Improving a minibinder against a Microbulbifer acetyltransferase

The surface this binder covers runs from an exposed strand of the target, with hydrophobic helix residues beside it, across several loops to a hollow lined with aromatic and charged side chains. The target is the [ribosomal protein bS18]-alanine N-acetyltransferase of Microbulbifer, and the binder is a 68-residue miniprotein. All structures and binding effects described here are computed, not measured.

Target sequence: MSADDIAAVHTNEILAYSHPWTQDVFHDCLTNGCSCLVAETDNKIVGHGIMSAPFGQARIFNICIAPQWQGRGFGRLMVEHMLDVGRKYGAQIAFLEVRPSNVNAIRLYKSIGFSEVGRRRNYYPAEDSREDAIVMALPLTSGTAGFCSALRPRC

Starting binder: QFLKFRINPKFFNSKDKEKFIKFAKRLLEKYGKKIDDKELIKEYEEALKQKDIEKLIEVVFSFLKQLQ

Computed backbone of the complex, before any changes:
Amino acid sequence: MSADDIAAVHTNEILAYSHPWTQDVFHDCLTNGCSCLVAETDNKIVGHGIMSAPFGQARIFNICIAPQWQGRGFGRLMVEHMLDVGRKYGAQIAFLEVRPSNVNAIRLYKSIGFSEVGRRRNYYPAEDSREDAIVMALPLTSGTAGFCSALRPRC
Amino acid sequence: QFLKFRINPKFFNSKDKEKFIKFAKRLLEKYGKKIDDKELIKEYEEALKQKDIEKLIEVVFSFLKQLQ
């Protein structure tokens, strides 16, 4: 993603989300060292992803496939690419948060290997209330004996 | 159909604590009033004051998600 992409990214964001990020939020992520990705086909931006991988932990802040491009497997490819970016930066675990009402995203994340590791109460804005967040995690370490320790919450 | 991915040429160094703290401060200053979760804002401010990096990662992540 470059600054010239933000207008197109924002157009897709507002089509995909009821509470979209503003262009200023995308710009701040881009200029303050987040990993900001676009996925393209046929010279069209079909999706975007915003992540960071501080201190061995990859965090997916935003992931979007434009509505007209959904249902084609592009969401899986985007998440898998973002996980590869996390691995390249030395991340040992990936985290994301998702609305319980976003059942399609949850199915996708589970099919990739994410599992629920927690919930945050009254987290997301909704019409007359707030919705909880499901916290999901995926170990990024390749086949090592650490396979359960990274998924256990620290109390 | 073939996907091409483009990523920005500069990104956050995961080992640079001061750069992460600066980013977290900027986010709170610019967008903190848009977040009506007072408990999250309180935790965010405390994590900044203490320079508690592990807590700051969690609250920054939550903060960005609540802007959506």

In the starting model, the binder's short strand pairs with target Val38 and Glu40, its first helix lies near target Asp28 and Phe55, and its third helix reaches toward target Trp21, Phe61 and Glu97. Each mutant is compared with the parent sequence, meaning the best design up to that point. Substitutions always refer to the binder.

E58P+F61Y+Q66E makes predicted binding weaker. In the third helix, binder Tyr61 adds hydrogen bonds to the backbone of target Ile60 and Glu97 but gives up the contact Phe61 had with target Phe95. Binder Glu66 forms a salt bridge with target Arg130, while losing target Tyr123. Pro58 only grazes the target, and since proline cannot donate a backbone hydrogen bond, it may disturb the helix. The parent sequence stays.

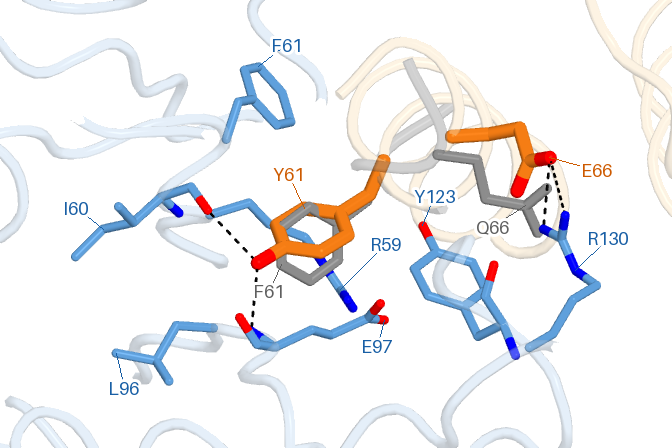
F61Y and Q66E near target Arg59, Ile60, Glu97 and Arg130, with old side chains gray, new ones orange and target residues blue. In every panel, a dashed line is a polar contact in that particular model; the description keeps to bonds found in a majority of the models.

Introduced into this binder, K34M+D37N is a roughly neutral change for modelled binding. Met34 loses the faint contact that Lys34 had with target Thr22. In the following loop, binder Asn37 hydrogen bonds to the backbone of target Asn122 and rests against target Arg130, but binder Gln66 loses its bond to that arginine. These small changes may cancel, and neither substitution is kept.

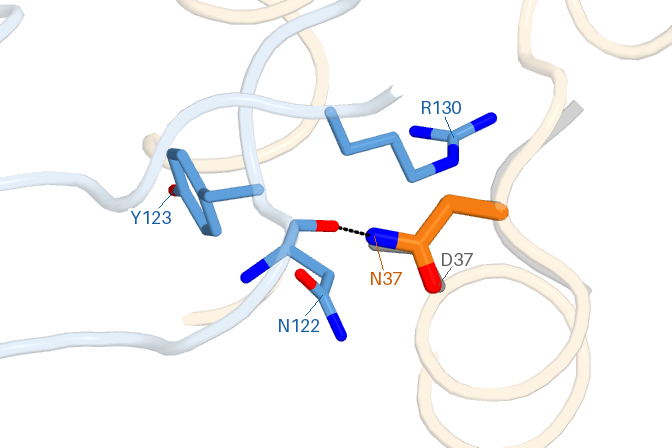
D37N beside target Asn122, Tyr123 and Arg130.

What F5Y+S14D+Y31K produces is much weaker predicted binding. Binder Tyr31, in the first helix, lies against target Asp24, Val25 and Asp28 and hydrogen bonds to them. Lys31 holds none of these, even though its charge might seem to suit the aspartates. On the binder's strand, Tyr5 bonds to the backbone of target Leu77 but loses the hydrophobic contacts of Phe5 with Leu77 and Met78, and Asp14 sits clear of the target. Either aromatic substitution could be costly, and the mutant is dropped.

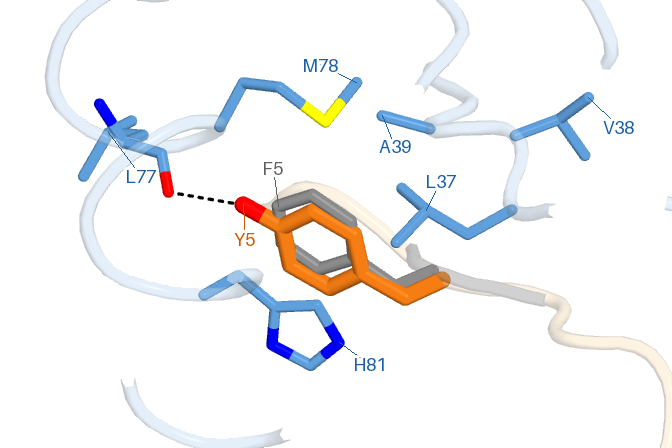
F5Y among target Ala39, Leu77, Met78 and His81.

S14G+K17R+Q68V makes computed binding weaker. The binder's terminal Gln68 hydrogen bonds to target Glu13 and Asn62 while touching Tyr17 and Trp21. Valine has no polar side-chain group and settles by target His19 and Pro125 instead. Binder Arg17 keeps the lysine's contact with target Phe55, and Gly14 remains marginal, so the lost glutamine bonds are the likeliest cause. The parent sequence is retained.

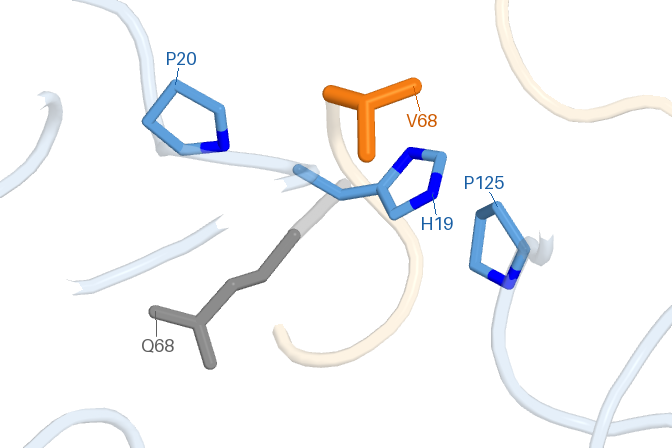
Q68V near target His19, Pro20 and Pro125, with the old binder superposed on the new pose.

Introduced into this binder, D16E+F61Q is a predicted improvement for binding. Binder Gln61 stays against target Arg59, Phe61 and Glu97, and adds hydrogen bonds to Arg59 and to the backbone of Ile60 and Phe95. Binder Ser62 gains a bond to target Glu97, whereas Glu16 only brushes target Phe55. A flexible amide may satisfy this hollow's polar groups better than a ring does; the earlier Tyr61 mutant suggests that adding hydrogen bonds is not sufficient by itself. Both substitutions enter the parent sequence.

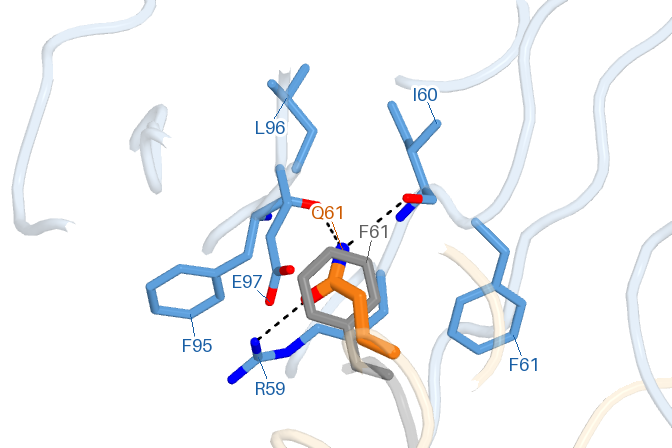
F61Q among target Arg59, Ile60, Phe61, Phe95 and Glu97.

What K4E+I7V produces is essentially unaltered binding in the model. Binder position 4 pairs with target Glu40 through its backbone, which plausibly explains why a charge reversal is tolerated. Binder Val7 keeps target Leu37 but no longer reaches Ser35 or Val85, as Ile7 does. Neither substitution is carried forward.

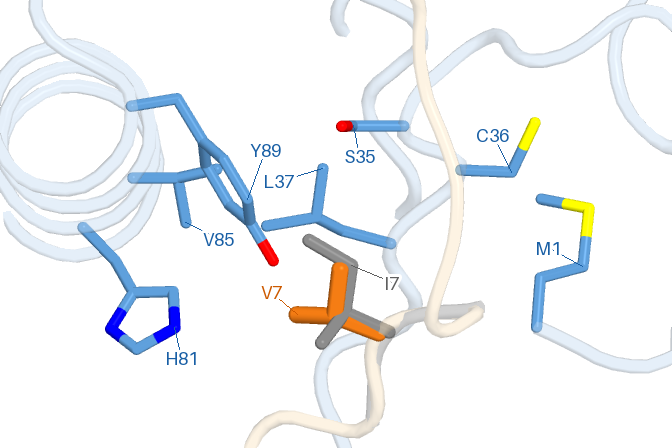
I7V near target Ser35, Leu37 and Val85.

L64Y+L67A makes predicted binding far weaker. In the third helix, binder Leu64 fits against target Trp21 and Phe61, and its backbone hydrogen bonds to Trp21. The larger Tyr64 loses that bond and extends to target Val25, Cys29 and Cys34, while Ala67 gives up the leucine's contact with Val25. Binder Phe23 and Tyr31 also lose contacts in this area, suggesting that the ring crowds its neighbors. The parent sequence stands.

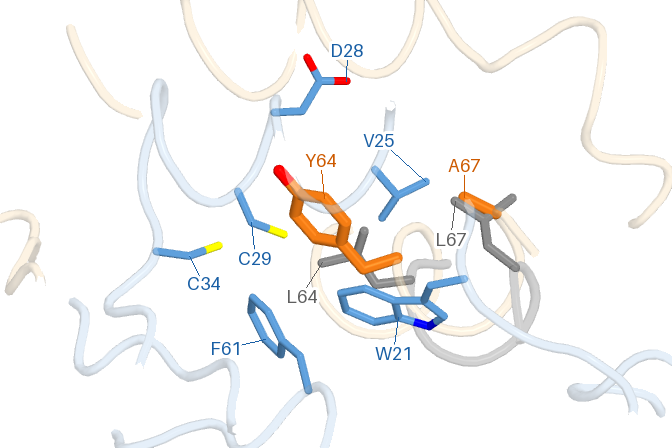
L64Y and L67A near target Trp21, Val25, Cys29, Cys34 and Phe61.

Introduced into this binder, F5N+E58A is a large setback for predicted binding. Binder Phe5 occupies a mostly hydrophobic patch of target Ala39, Leu77, Met78 and His81, where the small, polar Asn5 finds no lasting contact. Ala58 forfeits the salt bridge from binder Glu58 to target Arg120. The pose shifts and the binder's first three residues lose contacts, as might happen if Phe5 anchors that end. Both substitutions are discarded.

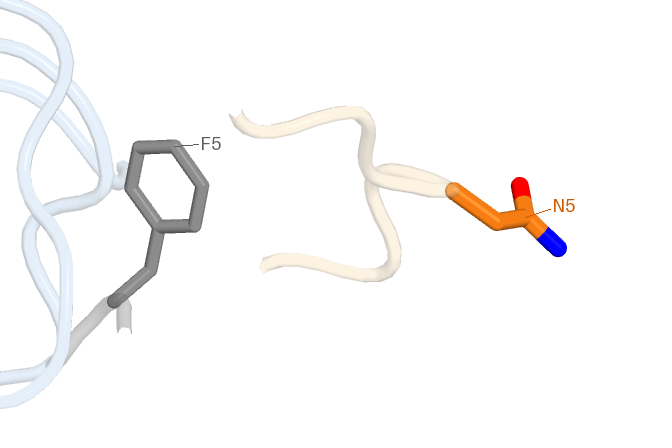
F5N with the old binder superposed on the new pose, where no target residue is near enough to be drawn.

What L40I+Q68Y produces is much weaker computed binding. In the binder's second helix, Ile40 loses the contact Leu40 makes with target Tyr123. Binder Tyr68 lies against target Trp21 and Thr22, without the glutamine's hydrogen bonds to Glu13 and Asn62. Val68 lost those same bonds, which strengthens the case for glutamine, although position 40 may share the blame. The parent sequence is unchanged.

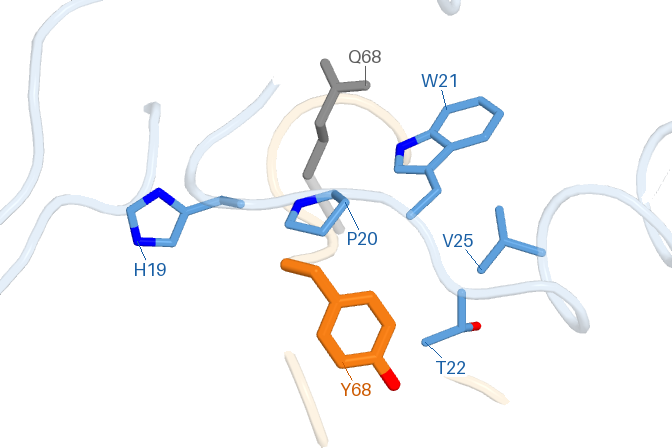
Q68Y near target Trp21 and Thr22, with the old binder superposed on the new pose.

F12K makes predicted binding about the same. Binder Phe12, in the loop after the strand, rests on target Asn32 and Gly33, whereas Lys12 just skims target Tyr89. Binder Glu16 meanwhile closes on target Phe55. The phenylalanine's contacts appear dispensable or easily offset, and the substitution is not kept.

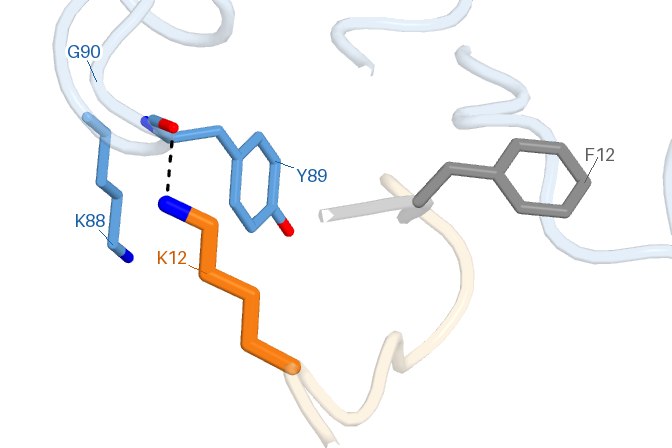
F12K near target Lys88, Tyr89 and Gly90, with the old binder superposed on the new pose.

Introduced into this binder, R6H+I7S+L40R is a setback for modelled binding. Binder His6 preserves the strand pairing and hydrogen bonds to target Glu40, but loses the salt bridges of Arg6 with target Asp5 and Glu40. Ser7 retains only target Leu37, much as Val7 did. Binder Arg40 leaves target Tyr123 and brings a positive charge near target Arg120. Poorer charge matching at both sites is a reasonable explanation, and the mutant is set aside.

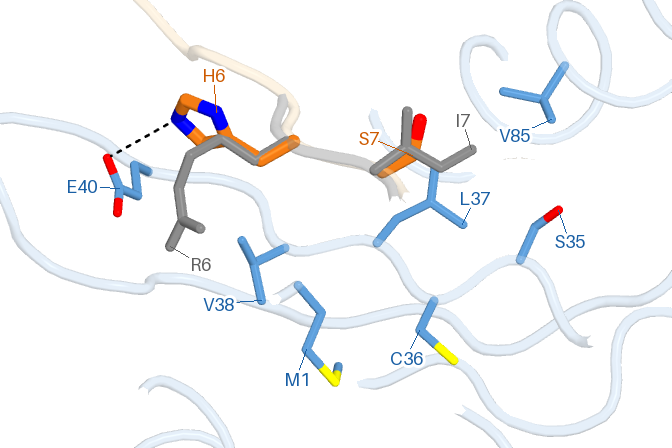
R6H and I7S near target Leu37, Val38, Glu40 and Val85.

What K4R+L40F+I57L produces is tighter predicted binding. Binder Arg4 keeps the backbone pairing with target Glu40, and binder Phe40 keeps the contact with target Tyr123, now between two aromatic residues. In the third helix, Leu57 stays on target Phe55 and exchanges Pro54 and Arg59 for Gln57. Nearby, binder Glu54 gains a hydrogen bond to target Gln57, Val60 meets target Phe61 and Ser62 meets target Arg120. The helix may seat better, but no single substitution can be credited. All three join the parent sequence.

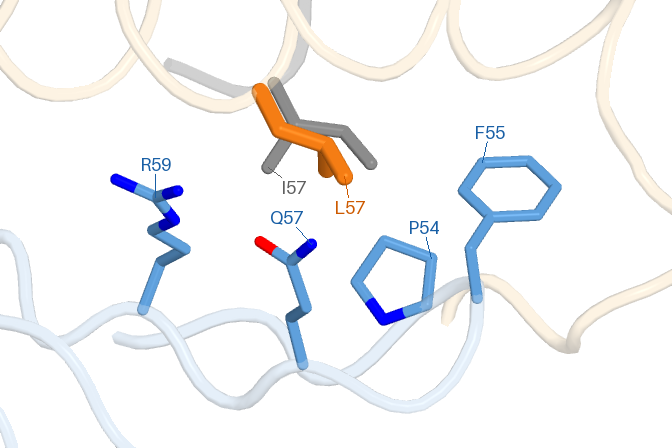
I57L beside target Pro54, Phe55, Gln57 and Arg59.

F23Q+E54S+S62R makes predicted binding far weaker, and the model can no longer place the binder reliably. In the parent sequence, Phe23 covers target Cys29, Asn32 and Cys34, Glu54 bonds to target Gln57, and Ser62 bonds to target Glu97 and Arg120. Removing a ring from the first helix, or forcing a long cation in beside Arg120, could be disruptive, but the new contacts are unknown. The mutant is dropped.

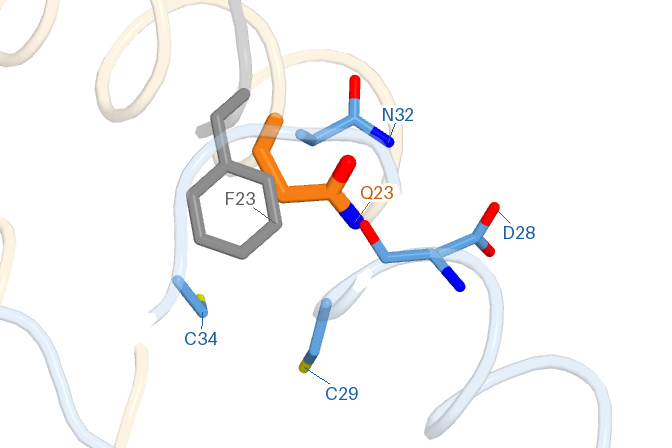
F23Q near target Asp28, Cys29, Asn32 and Cys34, with the mutant superposed on the parent's pose.

Introduced into this binder, D36L+L64I+K65H is a major predicted setback for binding. Binder His65 adds hydrogen bonds to target Tyr124 and the backbone of target Phe61, and position 36 stays off the target. Binder Ile64 still touches target Trp21 and Phe61 but, like Tyr64, loses the backbone bond to Trp21. Binder Phe12 and Tyr31 shed contacts too. The helix may need leucine's particular shape at 64, though the substitutions cannot be separated. None is kept.

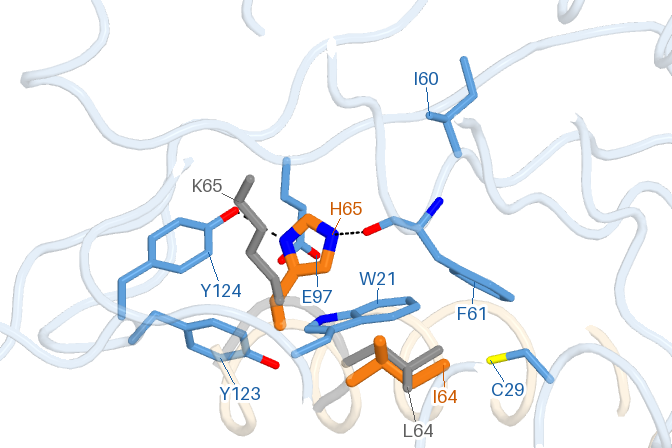
K65H and L64I among target Trp21, Phe61, Glu97, Tyr123 and Tyr124.

What L3K+D37E produces is weaker binding in the prediction. Binder Leu3 nestles against target Ala39, Phe74 and Leu77, while Lys3 leaves them for Thr41, and neighboring binder Phe5 loses Leu77 as well. Binder Glu37, like the aspartate, is only marginally in contact. A charged side chain probably suits this greasy patch poorly, and the parent sequence stays.

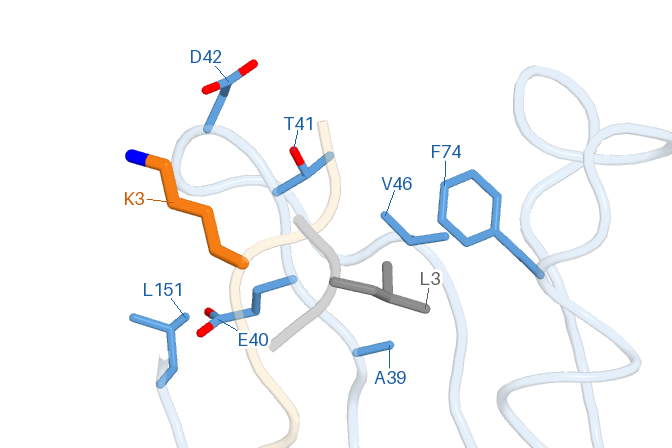
L3K near target Ala39, Thr41 and Phe74.

E58R makes computed binding little different. Binder Glu58 forms a salt bridge with target Arg120, and Arg58 replaces it with a pair of nearby positive charges. The contacts do not explain the absence of a penalty, though exposed salt bridges often contribute little. Glu58 is retained.

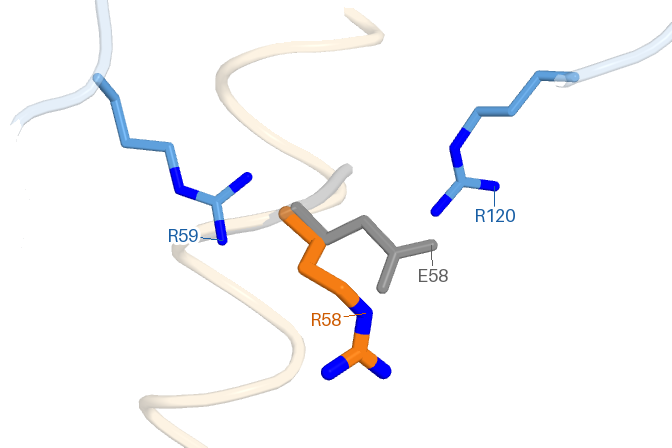
E58R beside target Arg59 and Arg120.

Introduced into this binder, F12Y is an improvement for predicted binding. Binder Tyr12 gives up the contacts of Phe12 with target Asn32 and Gly33, keeps Pro54, and gains Tyr89 and a hydrogen bond to Ser35. Binder Lys10 takes over bonding to the backbone of target Gly33. Since Lys12 was neutral, the benefit seems to come from a ring that also offers a hydroxyl. The substitution is kept.

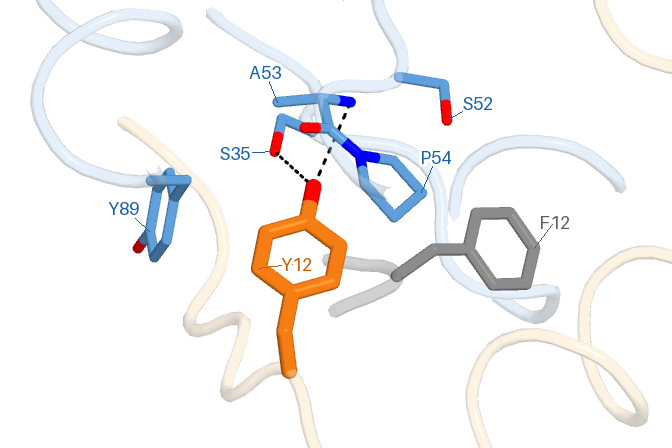
F12Y near target Ser35, Pro54 and Tyr89, with the old binder superposed on the new pose.

The best design overall carries K4R+F12Y+D16E+L40F+I57L+F61Q. It is predicted to bind far better than the starting binder, and its interface is modelled with confidence.

Final binder: QFLRFRINPKFYNSKEKEKFIKFAKRLLEKYGKKIDDKEFIKEYEEALKQKDIEKLLEVVQSFLKQLQ

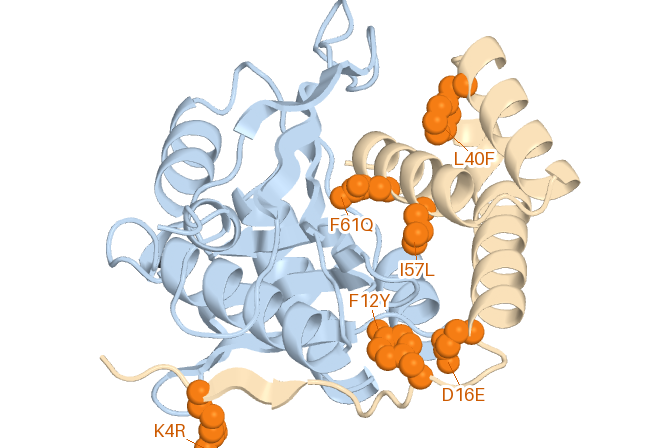
The final complex, with the target pale blue, the binder pale orange and the side chains that differ from the start as orange spheres.

The predictions favor a binder that pairs a strand with target Val38 and Glu40, places hydrophobic Leu3 and Phe5 on the patch around target Leu77, and offers Arg6 to target Asp5 and Glu40. They favor Tyr12 between target Ser35, Pro54 and Tyr89, the only gain traced to a single substitution. Along the first helix, they favor keeping aromatic Phe23 by target Cys29 and Tyr31 by target Asp28. Farther on, the preferred set is Phe40 against target Tyr123, Leu57 against target Phe55, Gln61 and Ser62 bonding in and around the polar hollow, Leu64 on target Trp21, and Gln68 reaching target Glu13 and Asn62. Binder positions 4 and 58 appear tolerant of either charge.

The predictions argue against polar or charged side chains at binder positions 3 and 5, loss of the rings at 23 and 31, proline in the third helix, arginine at 40 or 62, bulky or beta-branched replacements for Leu64, and loss of the amide at 68. These warnings come from mutants with several substitutions, so each remains an inference.